A nanobody against an HxlR-type helix-turn-helix protein

The starting design was a 112-residue nanobody that sat against a bacterial HTH hxlR-type domain-containing protein, using all three CDR loops and part of its framework.

Target: MTKEIDRNDRPCKDNCPCMDYCPLGSALRVVGGKWKIPILCALHQDGTTRYNELKRKISGITNTMLASSLKELEENGLIHREQYMEMPVRVEYTLTDICRDLMPILKQLADWGVQVHTSESPQAHTTE

Starting nanobody: EVQLVESGGGLVQAGGSLRLSCVASGIIDDFFLMAWYRQPPGNERDWVATIFDDETNYADSVKGRFTVSRDNAKNTLYLQMNSLEPEDTATYYCWDDDSEIWGQGTLVTVSS

Co-folded model of the target and the binder:
Amino acid sequence: MTKEIDRNDRPCKDNCPCMDYCPLGSALRVVGGKWKIPILCALHQDGTTRYNELKRKISGITNTMLASSLKELEENGLIHREQYMEMPVRVEYTLTDICRDLMPILKQLADWGVQVHTSESPQAHTTE
Amino acid sequence: EVQLVESGGGLVQAGGSLRLSCVASGIIDDFFLMAWYRQPPGNERDWVATIFDDETNYADSVKGRFTVSRDNAKNTLYLQMNSLEPEDTATYYCWDDDSEIWGQGTLVTVSS
């Protein structure tokens, strides 16, 4: 049995994970890494946000990490960048409409993550 | 605390060149979004050039004559100014977006 032809046209059906291409895997790579989800959450919560404000909100992020994460998010169409040459200069970021559709999905994943963390808490289960 | 110190200003003849430096102290991270401004005598401070990561932008009046660059190992922002004109006479200031701080400025005088 040979694999079918166009991997870009063969979405994951009922058999996850897919052997060739997985839309879930692609989606997770788009938002993956340490910094991208915190960036998206900050923009979702605060709306349009300046570059230096994002940096201050995300503890421990360097300019290199923030800039590369923002570039990848922009290249994947999740955020929009505006640059202003006024006094003083600023760069601002905003979620795109497609990214706003993603945020409720991330919220559901976060809710599930809370359940996993709460179930593993030693104080909740092990001290009695 | 972050401080920015400009240097390299002075008197130069029209058509000449100068390189301005802006050295930062007290920074924790590399420079990323920085800009040069200038304030001609008796006028408001005007934008000259911006560097954001590796992306540069210039005011129309200096495009092709000025080049902004930075050296993060030295915490220094540069402005190479070529083909200077008397209209370029101003006090030049650097700005760092991360710290939101100005330098104290360096005077450039271009004589005819």
């Amino acid at each position: 049995m040979t694999k079918e032809i166009d991997r870009n046209d063969r979405p994951c059906k009922d058999n996850c994970p897919c052997m060739d291409y997985c839309p879930l895997g692609s989606a997770l790579r788009v938002v993956g890494g340490k910094w991208k989800i915190p960036i998206l959450c900050a923009l979702h919560q605060d709306g349009t946000t300046r570059y230096n404000e994002l940096k201050r909100k995300i503890s421990g992020i360097t300019n290199t990490m923030l800039a590369s994460s923002l570039k990848e998010l922009e290249e994947n169409g999740l955020i929009h960048r505006e640059q202003y040459m006024e006094m003083p200069v600023r760069v601002e970021y905003t979620l795109t409409d497609i990214c706003r559709d993603l945020m409720p999905i991330l919220k559901q994943l976060a809710d599930w993550g809370v359940q996993v963390h709460t179930s593993e808490s030693p104080q909740a289960h092990t001290t009695e | 605390e972050v401080q920015l110190v400009e240097s390299g200003g002075g008197l130069v003849q029209a058509g000449g060149s100068l390189r301005l430096s802006c050295v930062a102290s007290g920074i924790i991270d590399d420079f990323f979004l920085m800009a040069w401004y200038r304030q001609p005598p008796g006028n408001e401070r005007d934008w000259v050039a911006t560097i954001f990561d590796d992306e540069t932008n210039y005011a129309d009046s200096v495009k092709g004559r000025f080049t902004v660059s930075r050296d993060n190992a030295k915490n220094t922002l540069y402005l190479q100014m070529n083909s200077l004109e008397p209209e370029d006479t101003a006090t030049y200031y650097c700005w760092d977006d991360d710290s939101e701080i100005w330098g104290q400025g360096t005077l450039v005088t271009v004589s005819s």

Numbering runs sequentially along each chain and follows no antibody scheme. All structures and changes in binding were computed, and none was checked by experiment.

The binder's acidic Asp29, Asp97, Asp98 and Glu100 formed salt bridges with a basic patch made of the target's Arg50, Lys55 and Arg56. In CDR1, Phe32 lay against the target's Tyr51, Asn63 and Ala67. Nearby, the target's loop from Met85 to Val89 rested on the framework residues Tyr37, Arg45, Trp47 and Trp102.

The first candidate was Ala35Tyr/Thr50Ser. Ala35 in CDR1 had packed against the target's Val89, while Thr50 in CDR2 grazed its Gln83, Met85 and Val89. The pair scored far below the start, and no reliable complex could be modelled. A tyrosine may have been too large for the space by Val89, though the two edits were not tested separately.

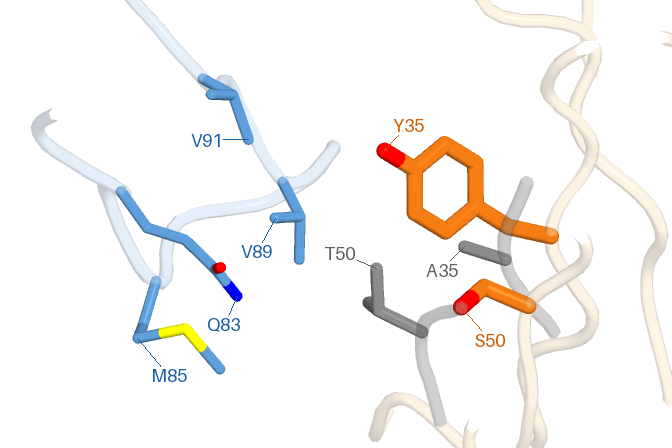
Ala35Tyr/Thr50Ser near the target's Gln83, Met85, Val89 and Val91, with old side chains in gray, new ones in orange and target residues in blue. Throughout, dashed lines are the polar contacts of just the one model drawn; a bond that most other predictions lack is treated as absent in the text.

Phe31Leu/Leu33Phe changed two CDR1 residues: Phe31 had brushed the target's Asn63, and Leu33 lay on its Val89, Arg90 and Val91. This was predicted to boost binding and became the best design so far. Phe33 kept the same partners, Leu31 made no persistent contact, and the binder's Asp30 gained a hydrogen bond to Asn63 as Asp29 lost several contacts. The ring may have filled the site better, or removing Phe31 may have helped the loop settle.

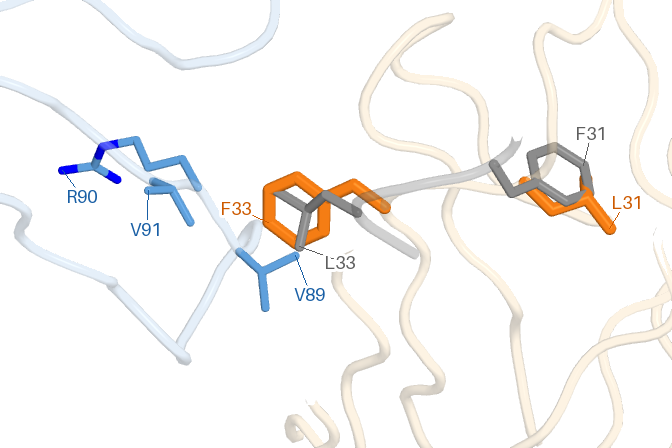
Phe31Leu/Leu33Phe with the target's Val89, Arg90 and Val91.

Next, Phe52Tyr added a hydroxyl to a CDR2 ring that rested on the target's Tyr51 and Val91. It was predicted to be neutral and was not kept. The tyrosine held those contacts, reached the target's Arg81 and hydrogen-bonded to its Tyr93. The new bond perhaps only repaid the cost of taking the hydroxyl out of water.

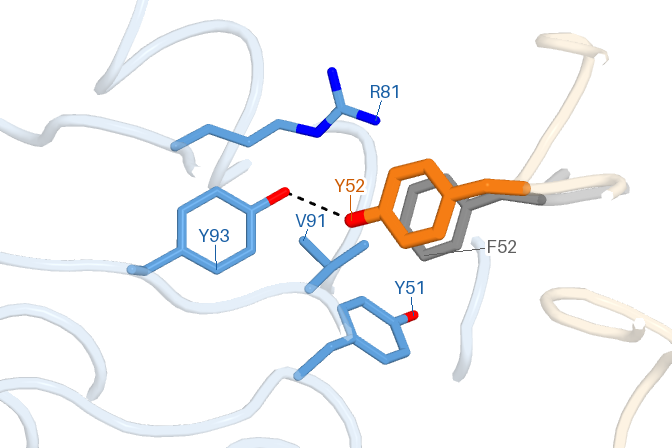
Phe52Tyr among the target's Tyr51, Arg81, Val91 and Tyr93.

In Ala35Gly/Glu55Asn, the alanine had been in light contact with the target's Val89, and the CDR2 glutamate had formed a salt bridge with its Arg81. The candidate ranked level with the best design so far, which stayed in place. Neither new residue held a contact, and the binder's Tyr37 lost its hydrogen bond to the backbone of the target's Glu86. The salt bridge therefore seemed to contribute little.

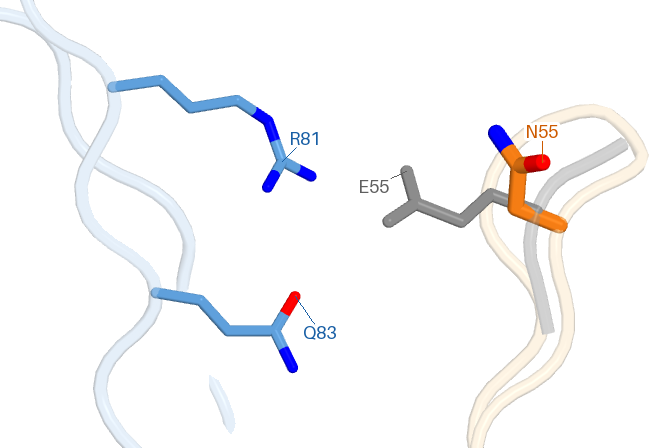
Glu55Asn beside the target's Arg81 and Gln83.

Asn57Ile/Glu100Asp altered a CDR2 residue lying on the target's Met85 and a CDR3 residue that paired with its Arg50 and Arg56 and hydrogen-bonded to its Asn52. The result was a much poorer predicted binder. Ile57 still met Met85, but Asp100 lost all of the glutamate's interactions. Aspartate is one methylene shorter and probably could not reach, although the isoleucine may also have cost something.

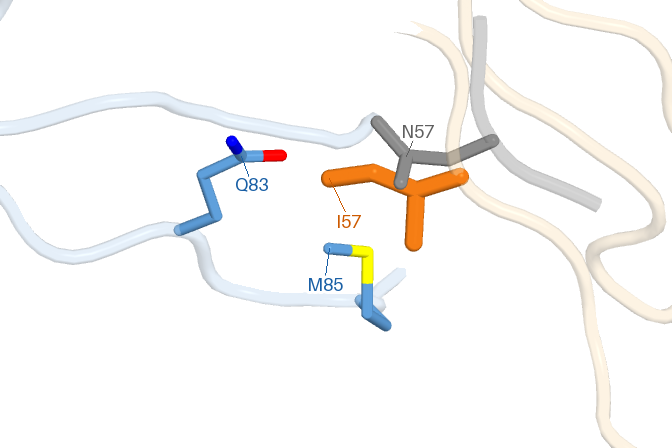
Asn57Ile near the target's Gln83 and Met85.

Phe33Trp/Asp97Glu enlarged two side chains. Phe33 had covered the target's Val89, Arg90 and Val91, while Asp97 in CDR3 formed a salt bridge with its Arg50 and lay against its Asn52. The pair ranked far worse and gave no trustworthy binding pose. Either larger residue could have crowded a closely fitted site.

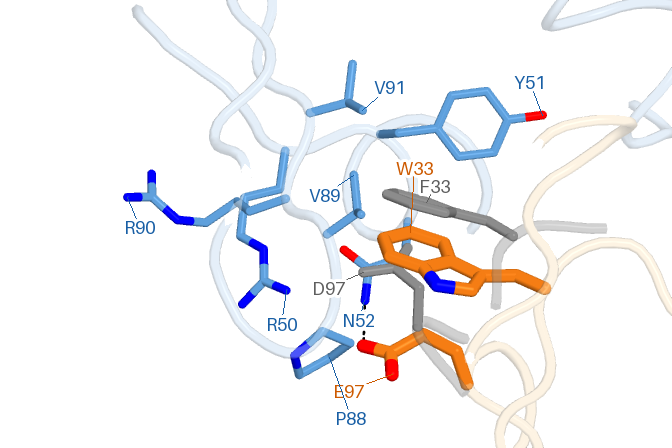
Phe33Trp/Asp97Glu with the target's Arg50, Tyr51, Asn52 and Pro88 through Val91.

Asp98Asn/Glu100Asp removed the charge from a residue that only skimmed the target's Asn52, Lys55 and Arg56, and again shortened the glutamate spanning its Arg50 and Arg56. The edits were predicted to diminish binding. Asn98 remained marginal, Asp100 again held no contact, and the binder's Asp29 lost its salt bridge to Lys55. Two losses sharing Glu100Asp suggested that length mattered there, though that edit was never made alone.

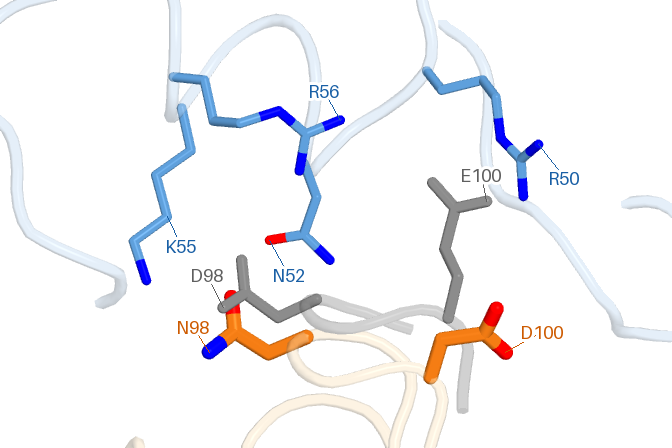
Asp98Asn/Glu100Asp facing the target's Arg50, Asn52, Lys55 and Arg56.

Phe33Val put a small, branched residue in place of the ring on the target's Val89, Arg90 and Val91. It scored far below the best design so far. The valine left all three partners and touched the target's Tyr51 instead, apparently too short to cover the hydrophobic surface of the strand.

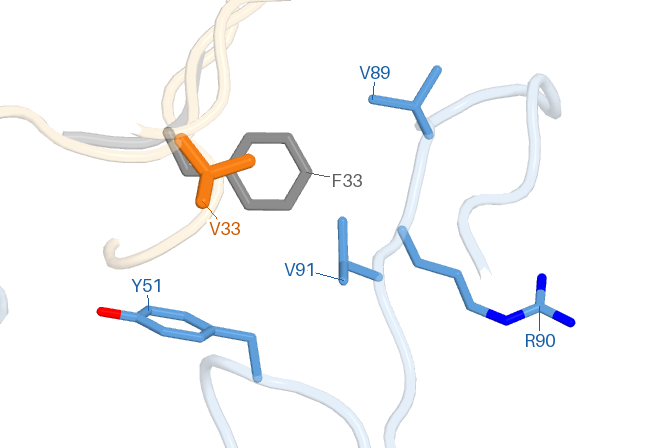
Phe33Val with the target's Tyr51, Val89, Arg90 and Val91.

Asp30Met/Phe33Trp replaced a CDR1 aspartate hydrogen-bonded to the target's Asn63, along with the ring on its Val89 to Val91. The combination was predicted to be strongly deleterious, and the model could not place it with confidence. Both candidates carrying Trp33 had now behaved this way, which pointed to the indole being too bulky, although each had a second edit.

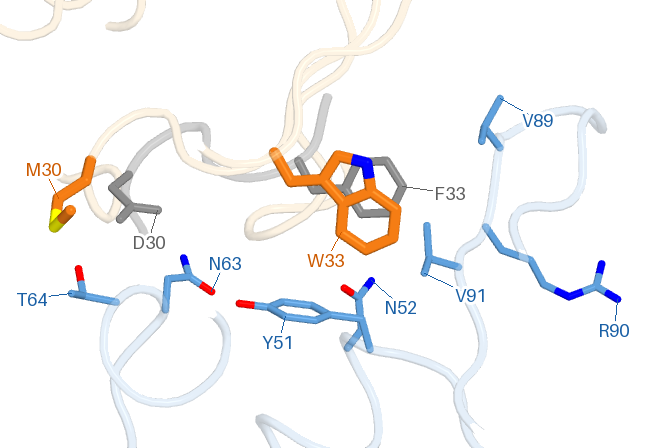
Asp30Met/Phe33Trp near the target's Tyr51, Asn52, Asn63, Thr64 and Val89 through Val91.

Phe33Leu/Asn57Asp restored the original leucine over the target's Val89 to Val91 and charged the residue next to its Met85. Predicted binding was essentially unchanged, and the edits were not carried forward. Leu33 touched both valines but not Arg90, and Asp57 stayed on Met85. Unless the edits offset each other, leucine served about as well as phenylalanine, hinting that the earlier gain owed something to Phe31Leu.

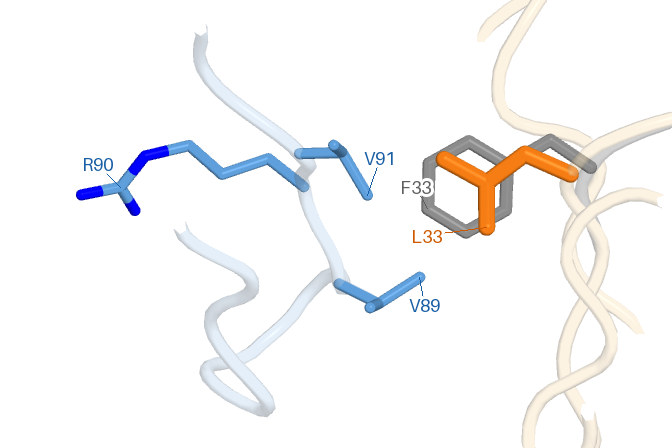
Phe33Leu against the target's Val89, Arg90 and Val91.

Ala35Asn/Phe52Met changed the small residue at the edge of the target's Val89 and the ring on its Tyr51 and Val91. This candidate ranked worse. Both new residues kept those partners, but the binder's Phe33 slipped off Arg90 and its Tyr37 lost the bond to Glu86. A flexible methionine may have packed less well than a ring, or the polar asparagine may have been ill suited beside a valine.

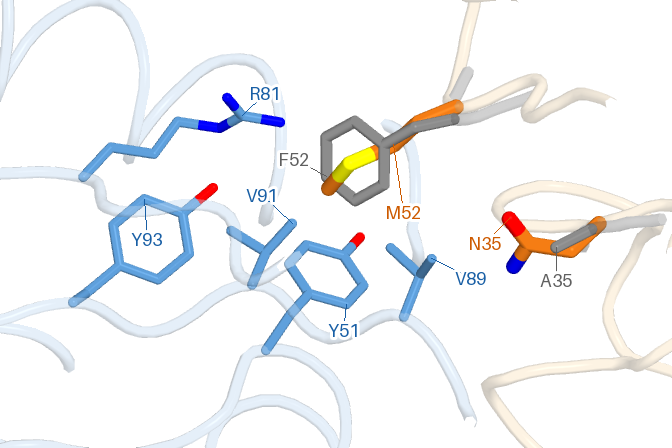
Ala35Asn/Phe52Met with the target's Tyr51, Arg81, Val89, Val91 and Tyr93.

Phe32Ile exchanged the CDR1 ring on the target's Tyr51, Asn63 and Ala67 for an aliphatic side chain. It gave a better predicted binder and became the best design so far. Isoleucine kept all three partners. The binder's Asp29 regained contact with the target's Thr62 and Asn63, including a hydrogen bond to the Asn63 backbone, while Asp30 lost its bond to that residue. The more compact side chain may have let the loop seat better against the helix.

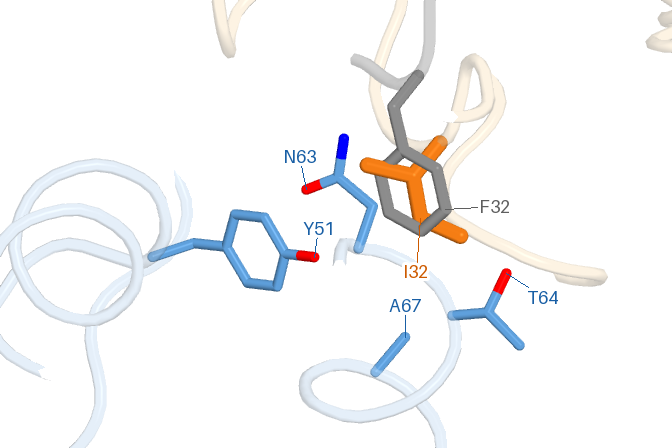
Phe32Ile beside the target's Tyr51, Asn63, Thr64 and Ala67.

Thr50Asp placed a charge where threonine had only lightly met the target's Gln83, Met85 and Val89. It scored about the same and was set aside. The aspartate hydrogen-bonded to Gln83, a gain possibly cancelled by having a carboxylate next to two hydrophobic residues.

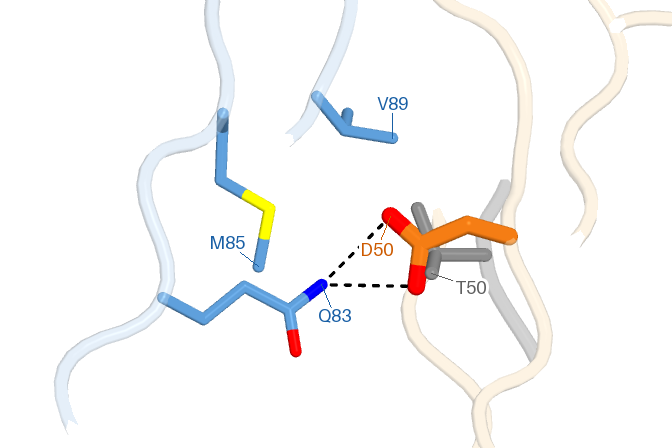
Thr50Asp near the target's Gln83, Met85 and Val89.

Phe52Val shrank the CDR2 ring, which now lay on the target's Tyr51 and Arg81. It was predicted to diminish binding sharply. Valine only grazed the target's Arg81 and Val91, and the binder's Ile32 also lost Tyr51. Since tyrosine had been tolerated here, the site seemed to need a large, flat side chain.

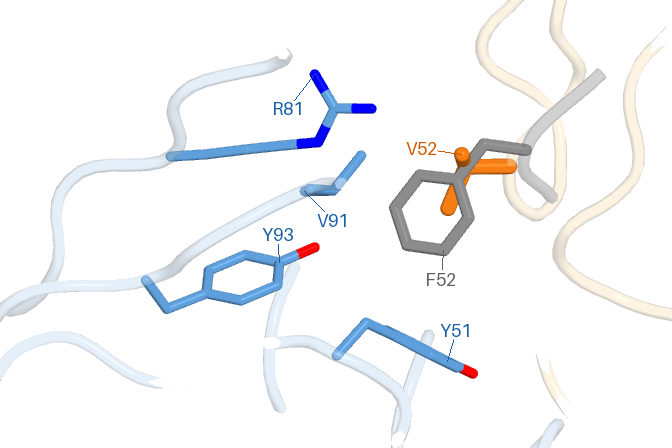
Phe52Val among the target's Tyr51, Arg81, Val91 and Tyr93.

Phe33Leu/Thr50Val revisited the ring on the target's Val89 to Val91 and the threonine loosely facing its Gln83, Met85 and Val89. The pair scored above the best design so far and replaced it. Leu33 held Val89 and Val91, and Val50 now packed against Met85 and Val89, although the binder's Trp47 lost Val89. Swapping a hydroxyl for a methyl plausibly suited this nonpolar surface, but neither edit was tested alone.

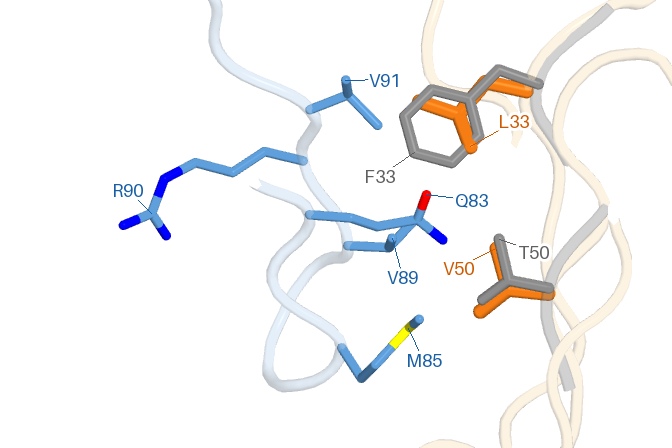
Phe33Leu/Thr50Val with the target's Gln83, Met85, Val89, Arg90 and Val91.

In Asp30Ile/Met34Ala, the aspartate had hydrogen-bonded through its backbone to the target's Asn63, and the methionine had no lasting contact with the target. The edits were predicted to be neutral and were not adopted. Ile30 only brushed Asn63, Ala34 made no contact, and the binder's Asp29 picked up a backbone bond to Asn63. Ile32 lost the target's Tyr51 and Ala67 while Leu33 shifted from Val89 to Tyr51; the contacts did not explain why this cost so little.

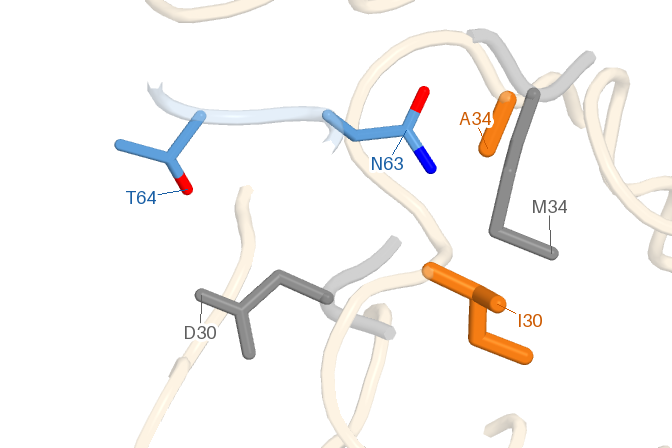
Asp30Ile/Met34Ala, shown with the target's Asn63 and Thr64.

The best design overall came from the Phe33Leu/Thr50Val candidate. With position 33 back to leucine, it differed from the start by Phe31Leu/Phe32Ile/Thr50Val. It ranked far better than the start, and its interface was predicted with confidence.

Final nanobody: EVQLVESGGGLVQAGGSLRLSCVASGIIDDLILMAWYRQPPGNERDWVAVIFDDETNYADSVKGRFTVSRDNAKNTLYLQMNSLEPEDTATYYCWDDDSEIWGQGTLVTVSS

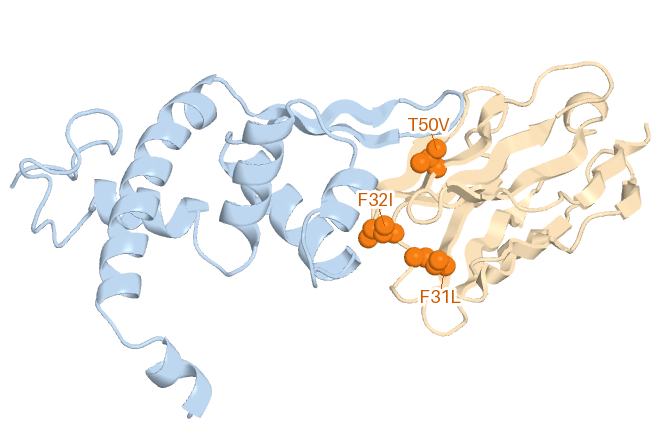
The whole final complex, with the target in pale blue, the binder in pale orange and the side chains that differ from the start as orange spheres.

For this target, the predictions favor well-sized hydrophobic side chains next to an acidic patch. Binder position 33 suits leucine or phenylalanine over the target's Val89 and Val91, and position 52 suits phenylalanine or tyrosine against its Tyr51. Isoleucine is preferred to phenylalanine at position 32, by the target's Asn63 and Ala67. Valine at 50, facing the target's Met85 and Val89, and leucine at 31 each arrived in a favorable pair. The binder's Asp29, Asp97 and Glu100 are best kept opposite the target's Lys55, Arg50 and Arg56, as is the unedited framework surface that holds its Met85 to Val89 loop.

The predictions clearly disfavor valine at binder positions 33 and 52. On the evidence of paired edits, they also argue against tryptophan at 33, anything larger than alanine at 35, and the shorter aspartate at 100. Extra hydrogen bonds to the target's Tyr93 or Gln83 brought no predicted gain, so fit and reach appear to matter more here than added polar contacts.